# Designing an antibody Fv against an Actinomycetota toxin

The surface this antibody covers combines a short helix, adjoining loops and a set of strands. The strands present hydrophobic side chains, with arginines and acidic residues nearby. The target is a toxin from Actinomycetota, possibly just one domain of it.

Target sequence: MGLAIADTALRHGVARADALHAVRNHIRTFDLDEGFMMHIGPSHDGTLLEVGVVTRQGRSIVIHAMPARDKFTERRRP

Starting Fv: VH: QVQLKESGPGLVAPSQSLSITCTVSGFSLTDDDVNWVRQPPGKGLEWLGMIYTGGGTAYNSALKSRLSISKDNSKSQVFLKMNSLHTDDTARYYCARDEMSRFEYWGQGTTLTVSS VL: DIQMTQSPASLSASVGETVTITCRASGNIELGLAWYQQKQGKSPQLLVYYGDYLADGVPSRFSGSGSGTQYSLKINSLQPEDFGSYYCQHLYSFPLTFGGGTKLEIK

Predicted complex (target, then binder):
Amino acid sequence: MGLAIADTALRHGVARADALHAVRNHIRTFDLDEGFMMHIGPSHDGTLLEVGVVTRQGRSIVIHAMPARDKFTERRRP
Amino acid sequence: QVQLKESGPGLVAPSQSLSITCTVSGFSLTDDDVNWVRQPPGKGLEWLGMIYTGGGTAYNSALKSRLSISKDNSKSQVFLKMNSLHTDDTARYYCARDEMSRFEYWGQGTTLTVSS
Amino acid sequence: DIQMTQSPASLSASVGETVTITCRASGNIELGLAWYQQKQGKSPQLLVYYGDYLADGVPSRFSGSGSGTQYSLKINSLQPEDFGSYYCQHLYSFPLTFGGGTKLEIK
Repeated sequence: MGLAIADTALRHGVARADALHAVRNHIRTFDLDEGFMMHIGPSHDGTLLEVGVVTRQGRSIVIHAMPARDKFTERRRP
Repeated sequence: QVQLKESGPGLVAPSQSLSITCTVSGFSLTDDDVNWVRQPPGKGLEWLGMIYTGGGTAYNSALKSRLSISKDNSKSQVFLKMNSLHTDDTARYYCARDEMSRFEYWGQGTTLTVSS
Repeated sequence: DIQMTQSPASLSASVGETVTITCRASGNIELGLAWYQQKQGKSPQLLVYYGDYLADGVPSRFSGSGSGTQYSLKINSLQPEDFGSYYCQHLYSFPLTFGGGTKLEIK
């Protein structure tokens, strides 16, 4: 079963395939309560993304995706 | 304490242009998106458009030929411009912070009257 | 563009009653739905987001439900402060369309 993606989640220019890749291959997650989980993971070209997923009753939808902000990647080396 | 405050001209003649400024505090325009919503007297809410953290925009399809949204991150200001005003543009104009698809914080709104 | 059909447009009810307001989307919005309360002369206040999550400080007598294209806001045991206008909004795709609103008045 595929992960649904809101069109608005892609407003920062992240491609659908890259958002899915980052969720599947995440290196960190942050539980932000209310069924909302932020995933930090790579796009296909290795750029780190932050991808927010809401899960309700076994259904999940990506609602947010963008290049990872520094607050999620403080230990990352250039 | 997140705050947004709209300021605009109040009264404008038809065919003129509108410029409204939303001044924000308690968050950075590089962290959260800002939306514009209007409400004609006695009527419902109408989404106008938004500006993303990176500066991209999206607009209401029916109004996009007349709308322009921009911002100045260093001044914490978002700007709504609308051209070719009609009396039907009379409304209260709001800005709202969009945090992960949640519009939890709104300004108090500013009233625009378009009248001869 | 996804259209939001909100019903009823107006509703009269007494304190203590339970009411339900509905929104139907013209396409699947995948839990990307919010509910707002607006009292006369005030800015909208978020009640529900992601379909059924209550915003902070919202009384538990409010509840959101639904999925796909059909969503509801239920208000149990109405209080005097609950009278006002209610709006749904989808946030799944652009434009971020609101429903037409429901005016909830005291009977």

Nothing here is measured: the structures are predictions, and each effect comes from comparing the scores of modelled interfaces. Heavy- and light-chain residues carry the prefixes H: and L:, while target residues carry none. Numbering runs sequentially along each chain, not by an antibody scheme. Each design is made from, and compared with, the best one so far, called the parent.

## Around Arg11, Ile61 and Arg56

The first design has lysine in place of H:Ser101, a CDR-H3 residue that only grazes Arg11 and Ile63. It is far inferior by the score, and the model cannot place the antibody reliably. A long, positive side chain may be hard to accommodate so near Arg11.

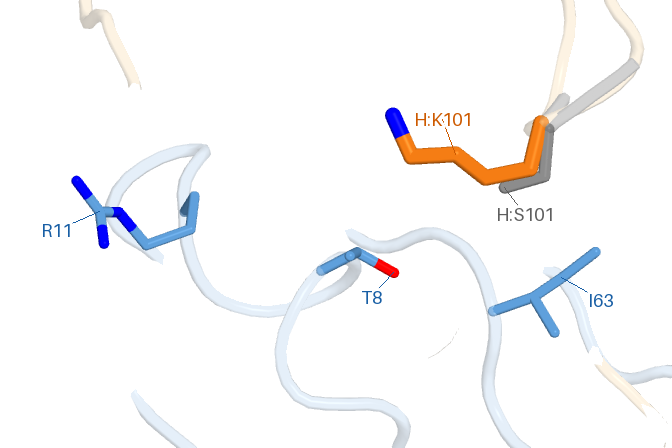
Lysine in place of H:Ser101 near Thr8, Arg11 and Ile63, with the old side chain gray, the new one orange and the target's residues blue. Throughout, dashed lines are the polar contacts of just the one model drawn; the text counts only contacts that most of the models share.

In CDR-L1, valine goes in place of L:Glu30, which rests against Ile61. The mutation is predicted to weaken binding. Valine still reaches Ile61, but L:Tyr92 no longer does. A short, branched residue may support this corner less well, and it removes a negative charge from an arginine-rich area.

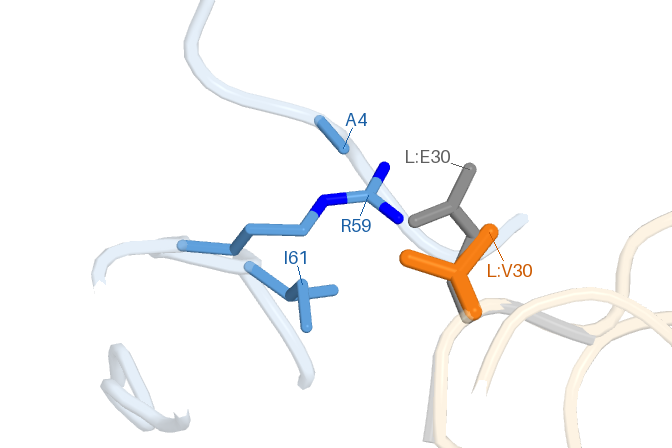
Valine in place of L:Glu30, with Ala4, Arg59 and Ile61.

L:Asp52 in CDR-L2 forms a salt bridge with Arg56. With glutamate in its place, the design is inferior by the score. The bridge survives and the longer side chain also lies against the arginine, so the contacts do not explain the loss.

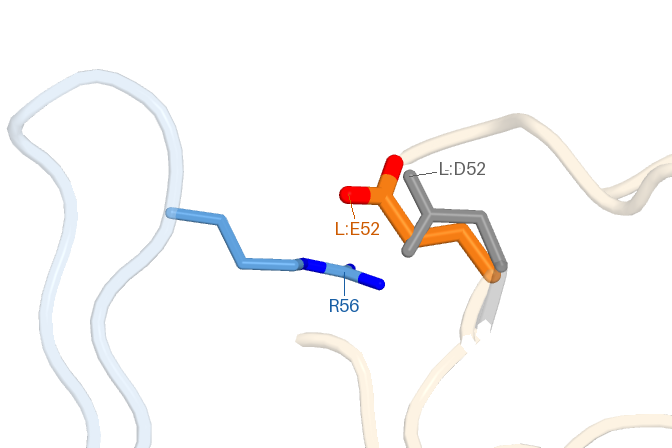
Glutamate in place of L:Asp52, with Arg56.

One design combines tyrosine in place of H:Asp33, leucine in place of H:Met100 and threonine in place of L:Asp52. The aspartates pair with Arg11 and Arg56 respectively, and the methionine covers Phe36, Met38 and His64. Predicted binding weakens sharply, with no trustworthy arrangement of the complex. Removing two salt bridges while reshaping a hydrophobic contact could account for this, but the individual effects cannot be separated.

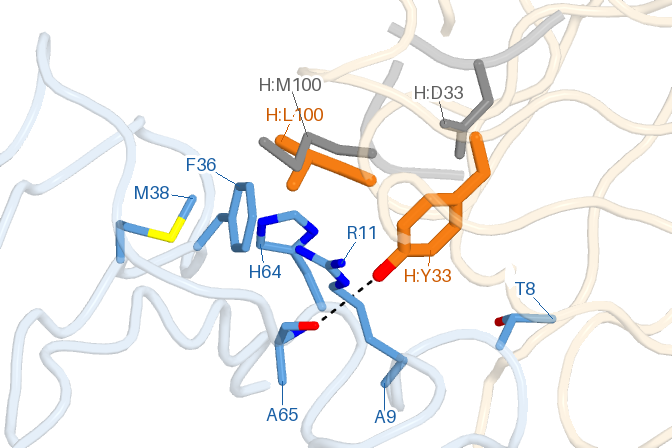
Tyrosine in place of H:Asp33 and leucine in place of H:Met100, with Thr8, Arg11, Phe36, Met38 and His64.

Asparagine in place of H:Ser101 revisits the position that skims Arg11 and Ile63. This design is superior by the score and becomes the parent. Its new side chain touches Thr8 and Ile63 only lightly, which leaves the gain without an obvious cause. A compact, neutral amide plausibly offers more hydrogen-bonding reach than serine without the length and charge of lysine.

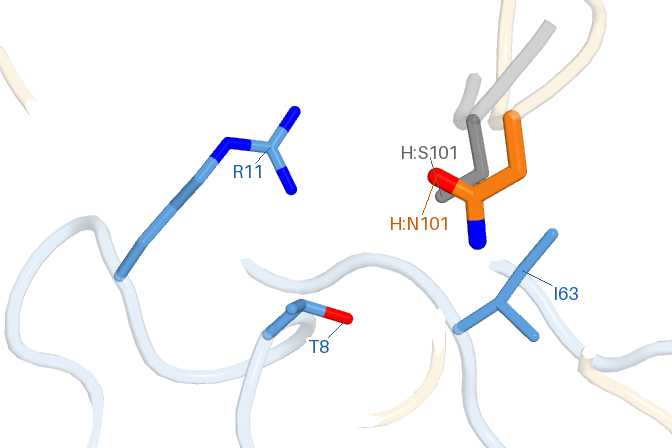
Asparagine in place of H:Ser101, with Thr8, Arg11 and Ile63.

Next come aspartate in place of H:Glu99, isoleucine in place of L:Leu31 and serine in place of L:Asp52. In this parent, H:Glu99 has no persistent partner, L:Leu31 lies against Arg56, Arg59 and Ile61, and L:Asp52 pairs with Arg56 and hydrogen-bonds to Gln57. The combination is predicted to strengthen binding, and all three mutations are carried forward.

L:Ile31 contacts Val54, Arg56 and Ile61, while L:Ser52 merely brushes Arg56 and H:Asp99 remains unengaged. Elsewhere, H:Asp33 gains a hydrogen bond to His12, H:Met50 meets Arg11, and H:Asp98 recovers the salt bridge to Arg11 seen in the starting design. L:Tyr53 and L:Tyr92 lose contact with Arg56 and Ile61 respectively. Better seating on the strands and around Arg11 may outweigh the lost charge pair, though no single mutation can take the credit.

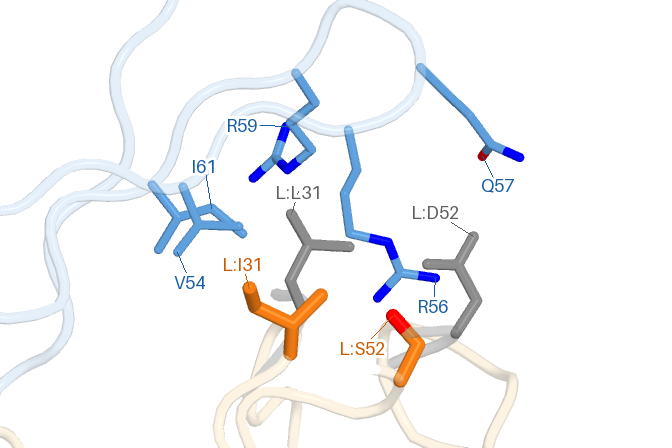
Isoleucine in place of L:Leu31 and serine in place of L:Asp52, with Val54, Arg56, Gln57, Arg59 and Ile61.

## The Asp33–Glu34 edge and the His12 flank

Lysine goes in place of L:Tyr49, a framework residue that hydrogen-bonds to the target's Asp33. By the score, the result is far inferior. Lysine does form a salt bridge with Glu34, and a few contacts appear elsewhere, but L:Tyr50 leaves Phe36, L:Tyr53 leaves Asp33, and H:Asn101 loses a hydrogen bond it makes to Thr8 in the parent. An exposed charge pair seems poor compensation for disturbing the neighbouring aromatic rings.

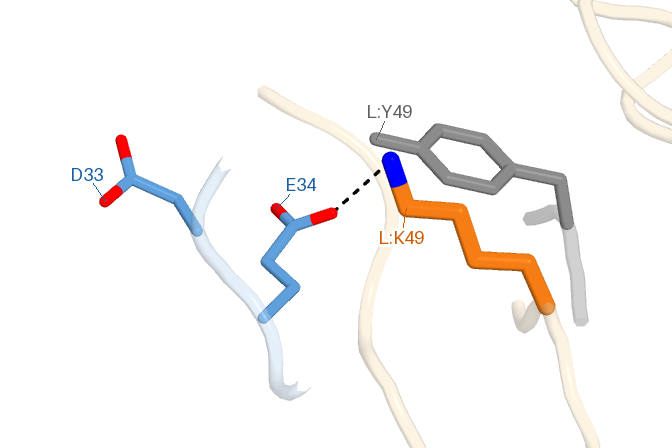
Lysine in place of L:Tyr49, with the target's Asp33 and Glu34.

In CDR-H2, H:Thr53 makes only faint contact with His12 and Met66. Aspartate in its place is predicted to weaken binding greatly, and the docking becomes uncertain. Such faint contacts explain little, although a charge beside Met66 or a change in loop shape could be costly.

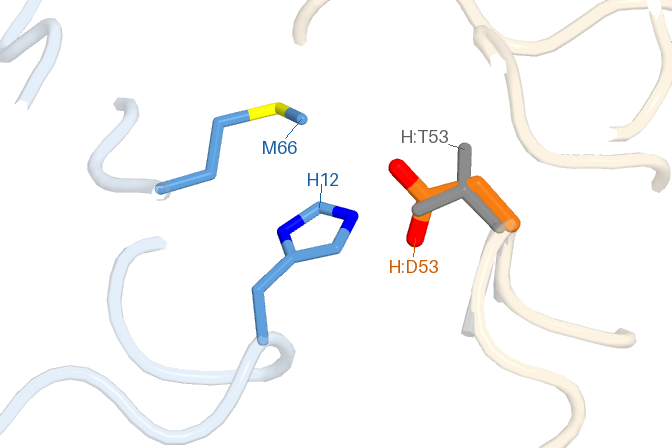
Aspartate in place of H:Thr53, with His12 and Met66.

Another design has tyrosine in place of H:Thr53, glutamine in place of H:Asp98 and serine in place of L:Phe94. Besides the threonine's light contacts, this alters the aspartate that pairs with Arg11 and the ring that lies on Thr8 and Arg11. The design is far inferior by the score and has no dependable binding geometry. Stripping two partners from Arg11 is a plausible cause, but the bulky tyrosine may contribute too.

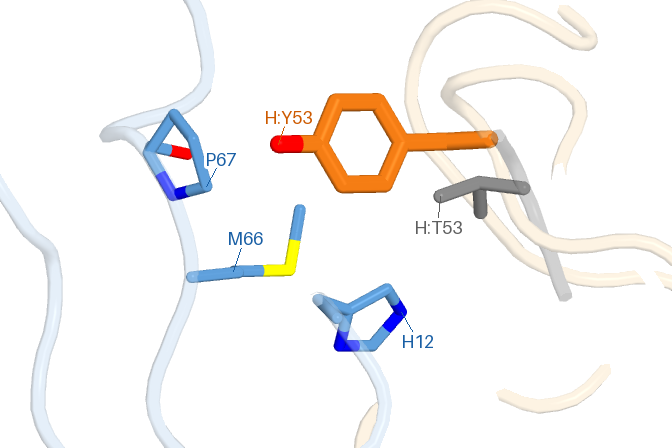
Tyrosine in place of H:Thr53, with His12, Met66 and Pro67.

L:Tyr53 spreads across the target's Asp33, Glu34, Phe36 and Val54 and hydrogen-bonds to the backbone of Glu34. Putting glutamate in its place brings a large predicted loss of binding. The new residue pairs with Arg56 but also sits close to the like charge of Glu34. H:Met100 gains contact with Met38, while H:Asn101 loses its bond to Thr8. Repulsion and the loss of a broad ring probably outweigh the salt bridge.

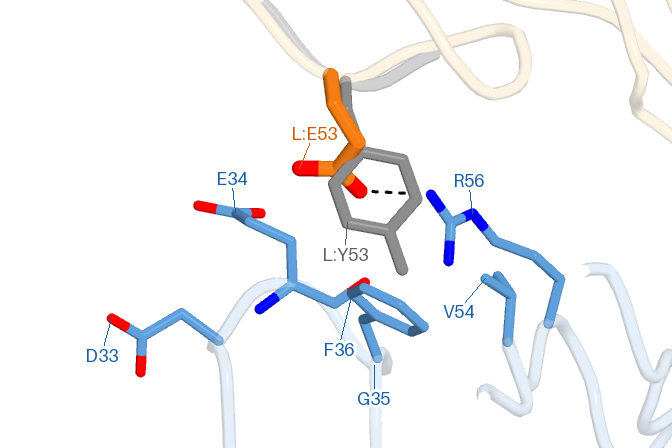
Glutamate in place of L:Tyr53, with the target's Asp33, Glu34, Gly35, Phe36, Val54 and Arg56.

## The Asp7 helix and the neighbouring strands

In CDR-L3, proline goes in place of L:Ser93, which sits against Asp7. The design proves far inferior by the score. Proline makes no lasting target contact, the backbone hydrogen bond between L:Tyr92 and Asp7 disappears, and L:Tyr49 and L:Tyr53 let go of Asp33. Its rigid ring may distort the loop where it meets the helix.

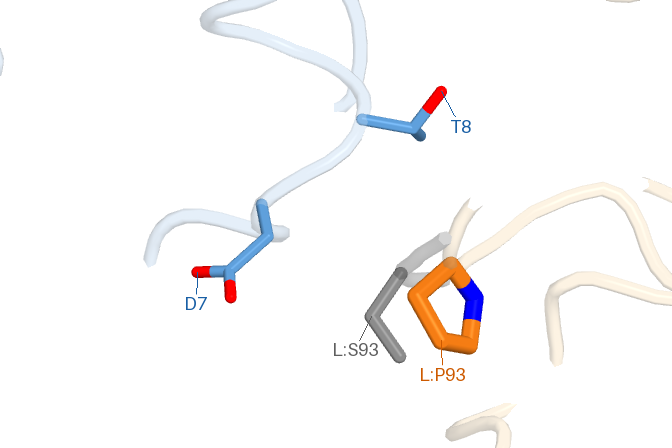
Proline in place of L:Ser93, with Asp7 and Thr8.

Phenylalanine in place of L:Gly51 adds a ring at a CDR-L2 position that scarcely reaches Arg56. This is predicted to weaken binding substantially. The ring settles on Arg56 and L:Tyr92 regains Ile61, but the heavy chain loses contacts with Thr8, Arg11 and His12. The added bulk may shift the whole Fv, or the turn may need glycine's flexibility.

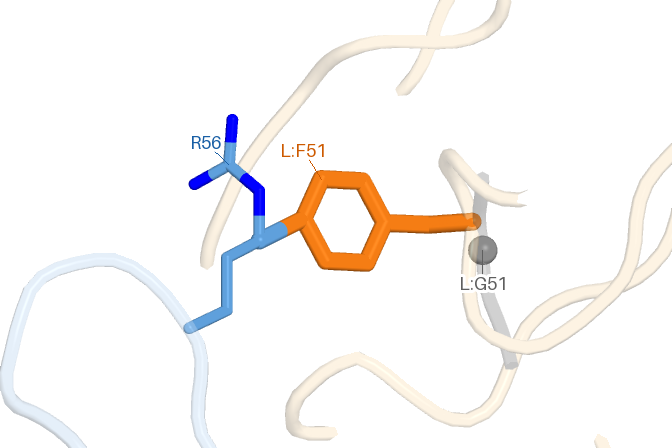
Phenylalanine in place of L:Gly51, with Arg56.

Alanine in place of L:Ser93 removes just the hydroxyl from the residue beside Asp7. The score ranks this design far inferior to the parent. Alanine keeps the Asp7 contact, so the contacts offer no explanation. Since proline also lacks the hydroxyl, that group may matter for loop shape or for the polar surroundings of Asp7.

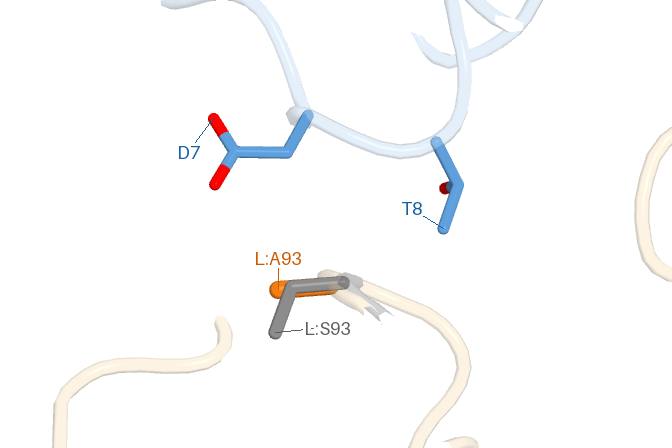
Alanine in place of L:Ser93, with Asp7 and Thr8.

In the current parent, L:Glu30 both rests on Ile61 and forms a salt bridge with Arg59. Proline in its place is predicted to weaken binding severely. The Ile61 contact remains, but the bridge goes, and L:Tyr53 withdraws from Asp33 and Phe36. Together with the valine result, this suggests that touching Ile61 is not enough and that glutamate's reach or charge matters. Proline may also strain the loop.

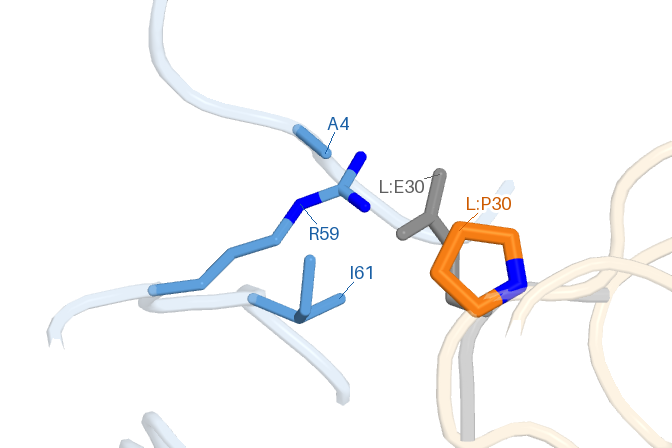
Proline in place of L:Glu30, with Ala4, Arg59 and Ile61.

Tyrosine in place of H:Asn101 is combined with asparagine in place of both L:Tyr53 and L:Phe94. In the parent, H:Asn101 hydrogen-bonds to Thr8 and Arg11, L:Tyr53 covers the patch around Glu34 and Phe36, and L:Phe94 lies on Thr8 and Arg11. The design is far inferior by the score, and no convincing complex emerges. Crowding at H:101 and the loss of two rings are all possible contributors.

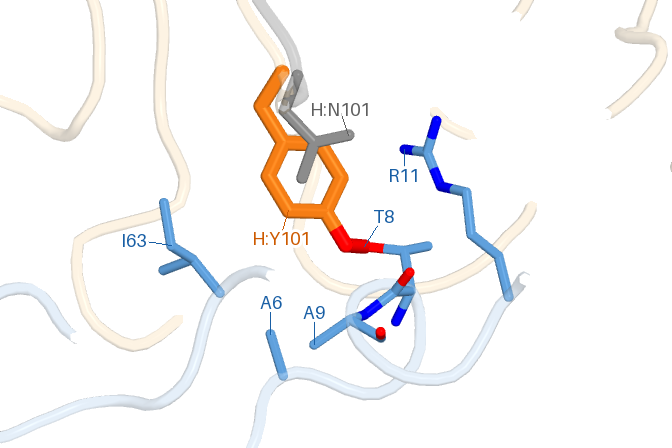
Tyrosine in place of H:Asn101, with Ala6, Thr8, Ala9, Arg11 and Ile63.

## Along Ala6, Thr8 and Arg11

Methionine goes in place of L:Gly32, a CDR-L1 residue with no consistent target contact. The mutation is predicted to strengthen binding, and this design becomes the parent. Methionine reaches Ala6 and Ile63, and H:Asn101 gains a hydrogen bond to the backbone of Ile63, although L:Tyr49 loses its bond to Asp33. The flexible, nonpolar side chain likely fills space that glycine leaves empty.

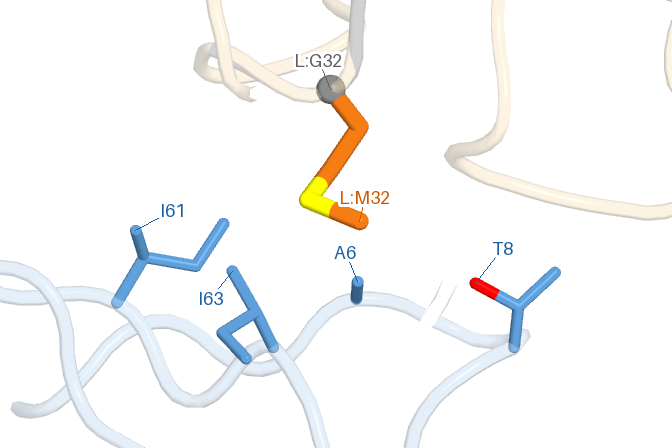
Methionine in place of L:Gly32, with Ala6, Thr8, Ile61 and Ile63.

L:Tyr92 leans on Ala6, and its backbone hydrogen-bonds to Asp7 and Thr8. With glycine in its place, the design is inferior by the score. Glycine hardly engages either helix residue, and L:Ser93 loses Asp7, with some reshuffling along the strands as well. The tyrosine side chain probably helps hold the backbone in position for those bonds.

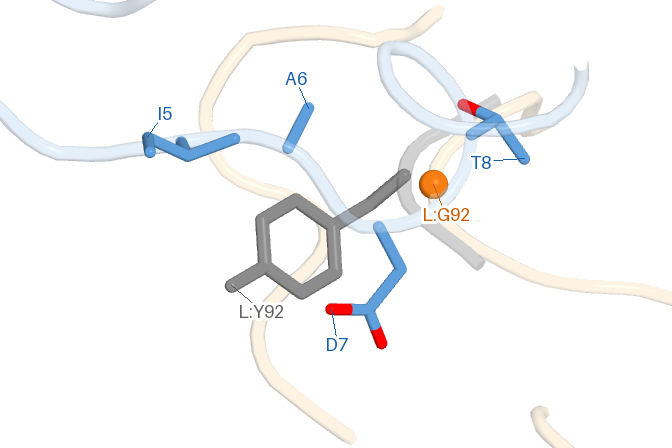
Glycine in place of L:Tyr92, with Ile5, Ala6, Asp7 and Thr8.

In CDR-H2, arginine goes in place of H:Tyr52, whose ring lies against Arg11. Predicted binding is essentially unchanged, and the parent is retained. Arginine also lies along Arg11 and adds a hydrogen bond to its backbone, which may offset the cost of bringing two positive charges together.

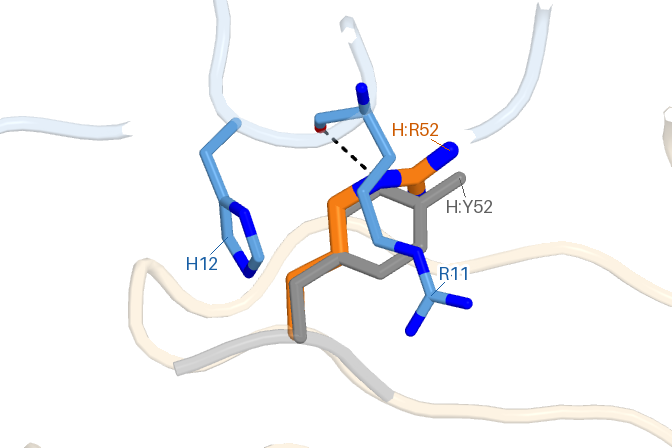
Arginine in place of H:Tyr52, with Arg11 and His12.

## The assembled interface

The best design overall is the one that introduces L:Met32, and it also carries H:Asp99, H:Asn101, L:Ile31 and L:Ser52. It is far superior to the starting Fv by the score, and its interface is predicted with confidence.

Best design: VH: QVQLKESGPGLVAPSQSLSITCTVSGFSLTDDDVNWVRQPPGKGLEWLGMIYTGGGTAYNSALKSRLSISKDNSKSQVFLKMNSLHTDDTARYYCARDDMNRFEYWGQGTTLTVSS VL: DIQMTQSPASLSASVGETVTITCRASGNIEIMLAWYQQKQGKSPQLLVYYGSYLADGVPSRFSGSGSGTQYSLKINSLQPEDFGSYYCQHLYSFPLTFGGGTKLEIK

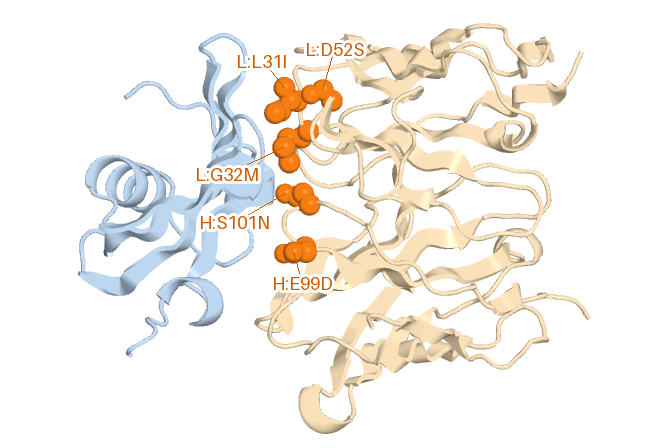
The whole complex, with the target pale blue, the binder pale orange and the side chains that differ from the start as orange spheres.

## What this target asks of a binder

Around Arg11, the predictions favor acidic partners at H:Asp33 and H:Asp98, with packing from H:Met50, H:Tyr52 and L:Phe94. The aspartates and phenylalanine are changed only in combinations, so their individual weight is uncertain, while H:52 tolerates arginine. At H:101 the preference is for a compact, neutral amide, which in the best design bonds to Thr8, Arg11 and the Ile63 backbone. H:Asp32 and H:Asp99 pair with Arg69.

On the hydrophobic surface, the predictions favor methionine at L:32 between Ala6 and Ile63, and a tyrosine ring at L:53 over Phe36 and Val54. L:Ile31, L:Tyr50 and H:Met100 complete that cover, and L:Glu30 spans Ile61 and Arg59. At the helix, the favored arrangement keeps the backbone hydrogen bonds of L:Leu91 and L:Tyr92, along with tyrosine's side chain and serine at L:93.

The predictions argue against lysine at H:101, aspartate at H:53, a bulky ring at L:51, valine or proline at L:30, and proline or alanine at L:93. They also disfavor trading the tyrosines at L:49 and L:53 for salt bridges. Arg56 appears not to need an acidic partner, since the best design meets it with a hydrogen bond from L:Ser52.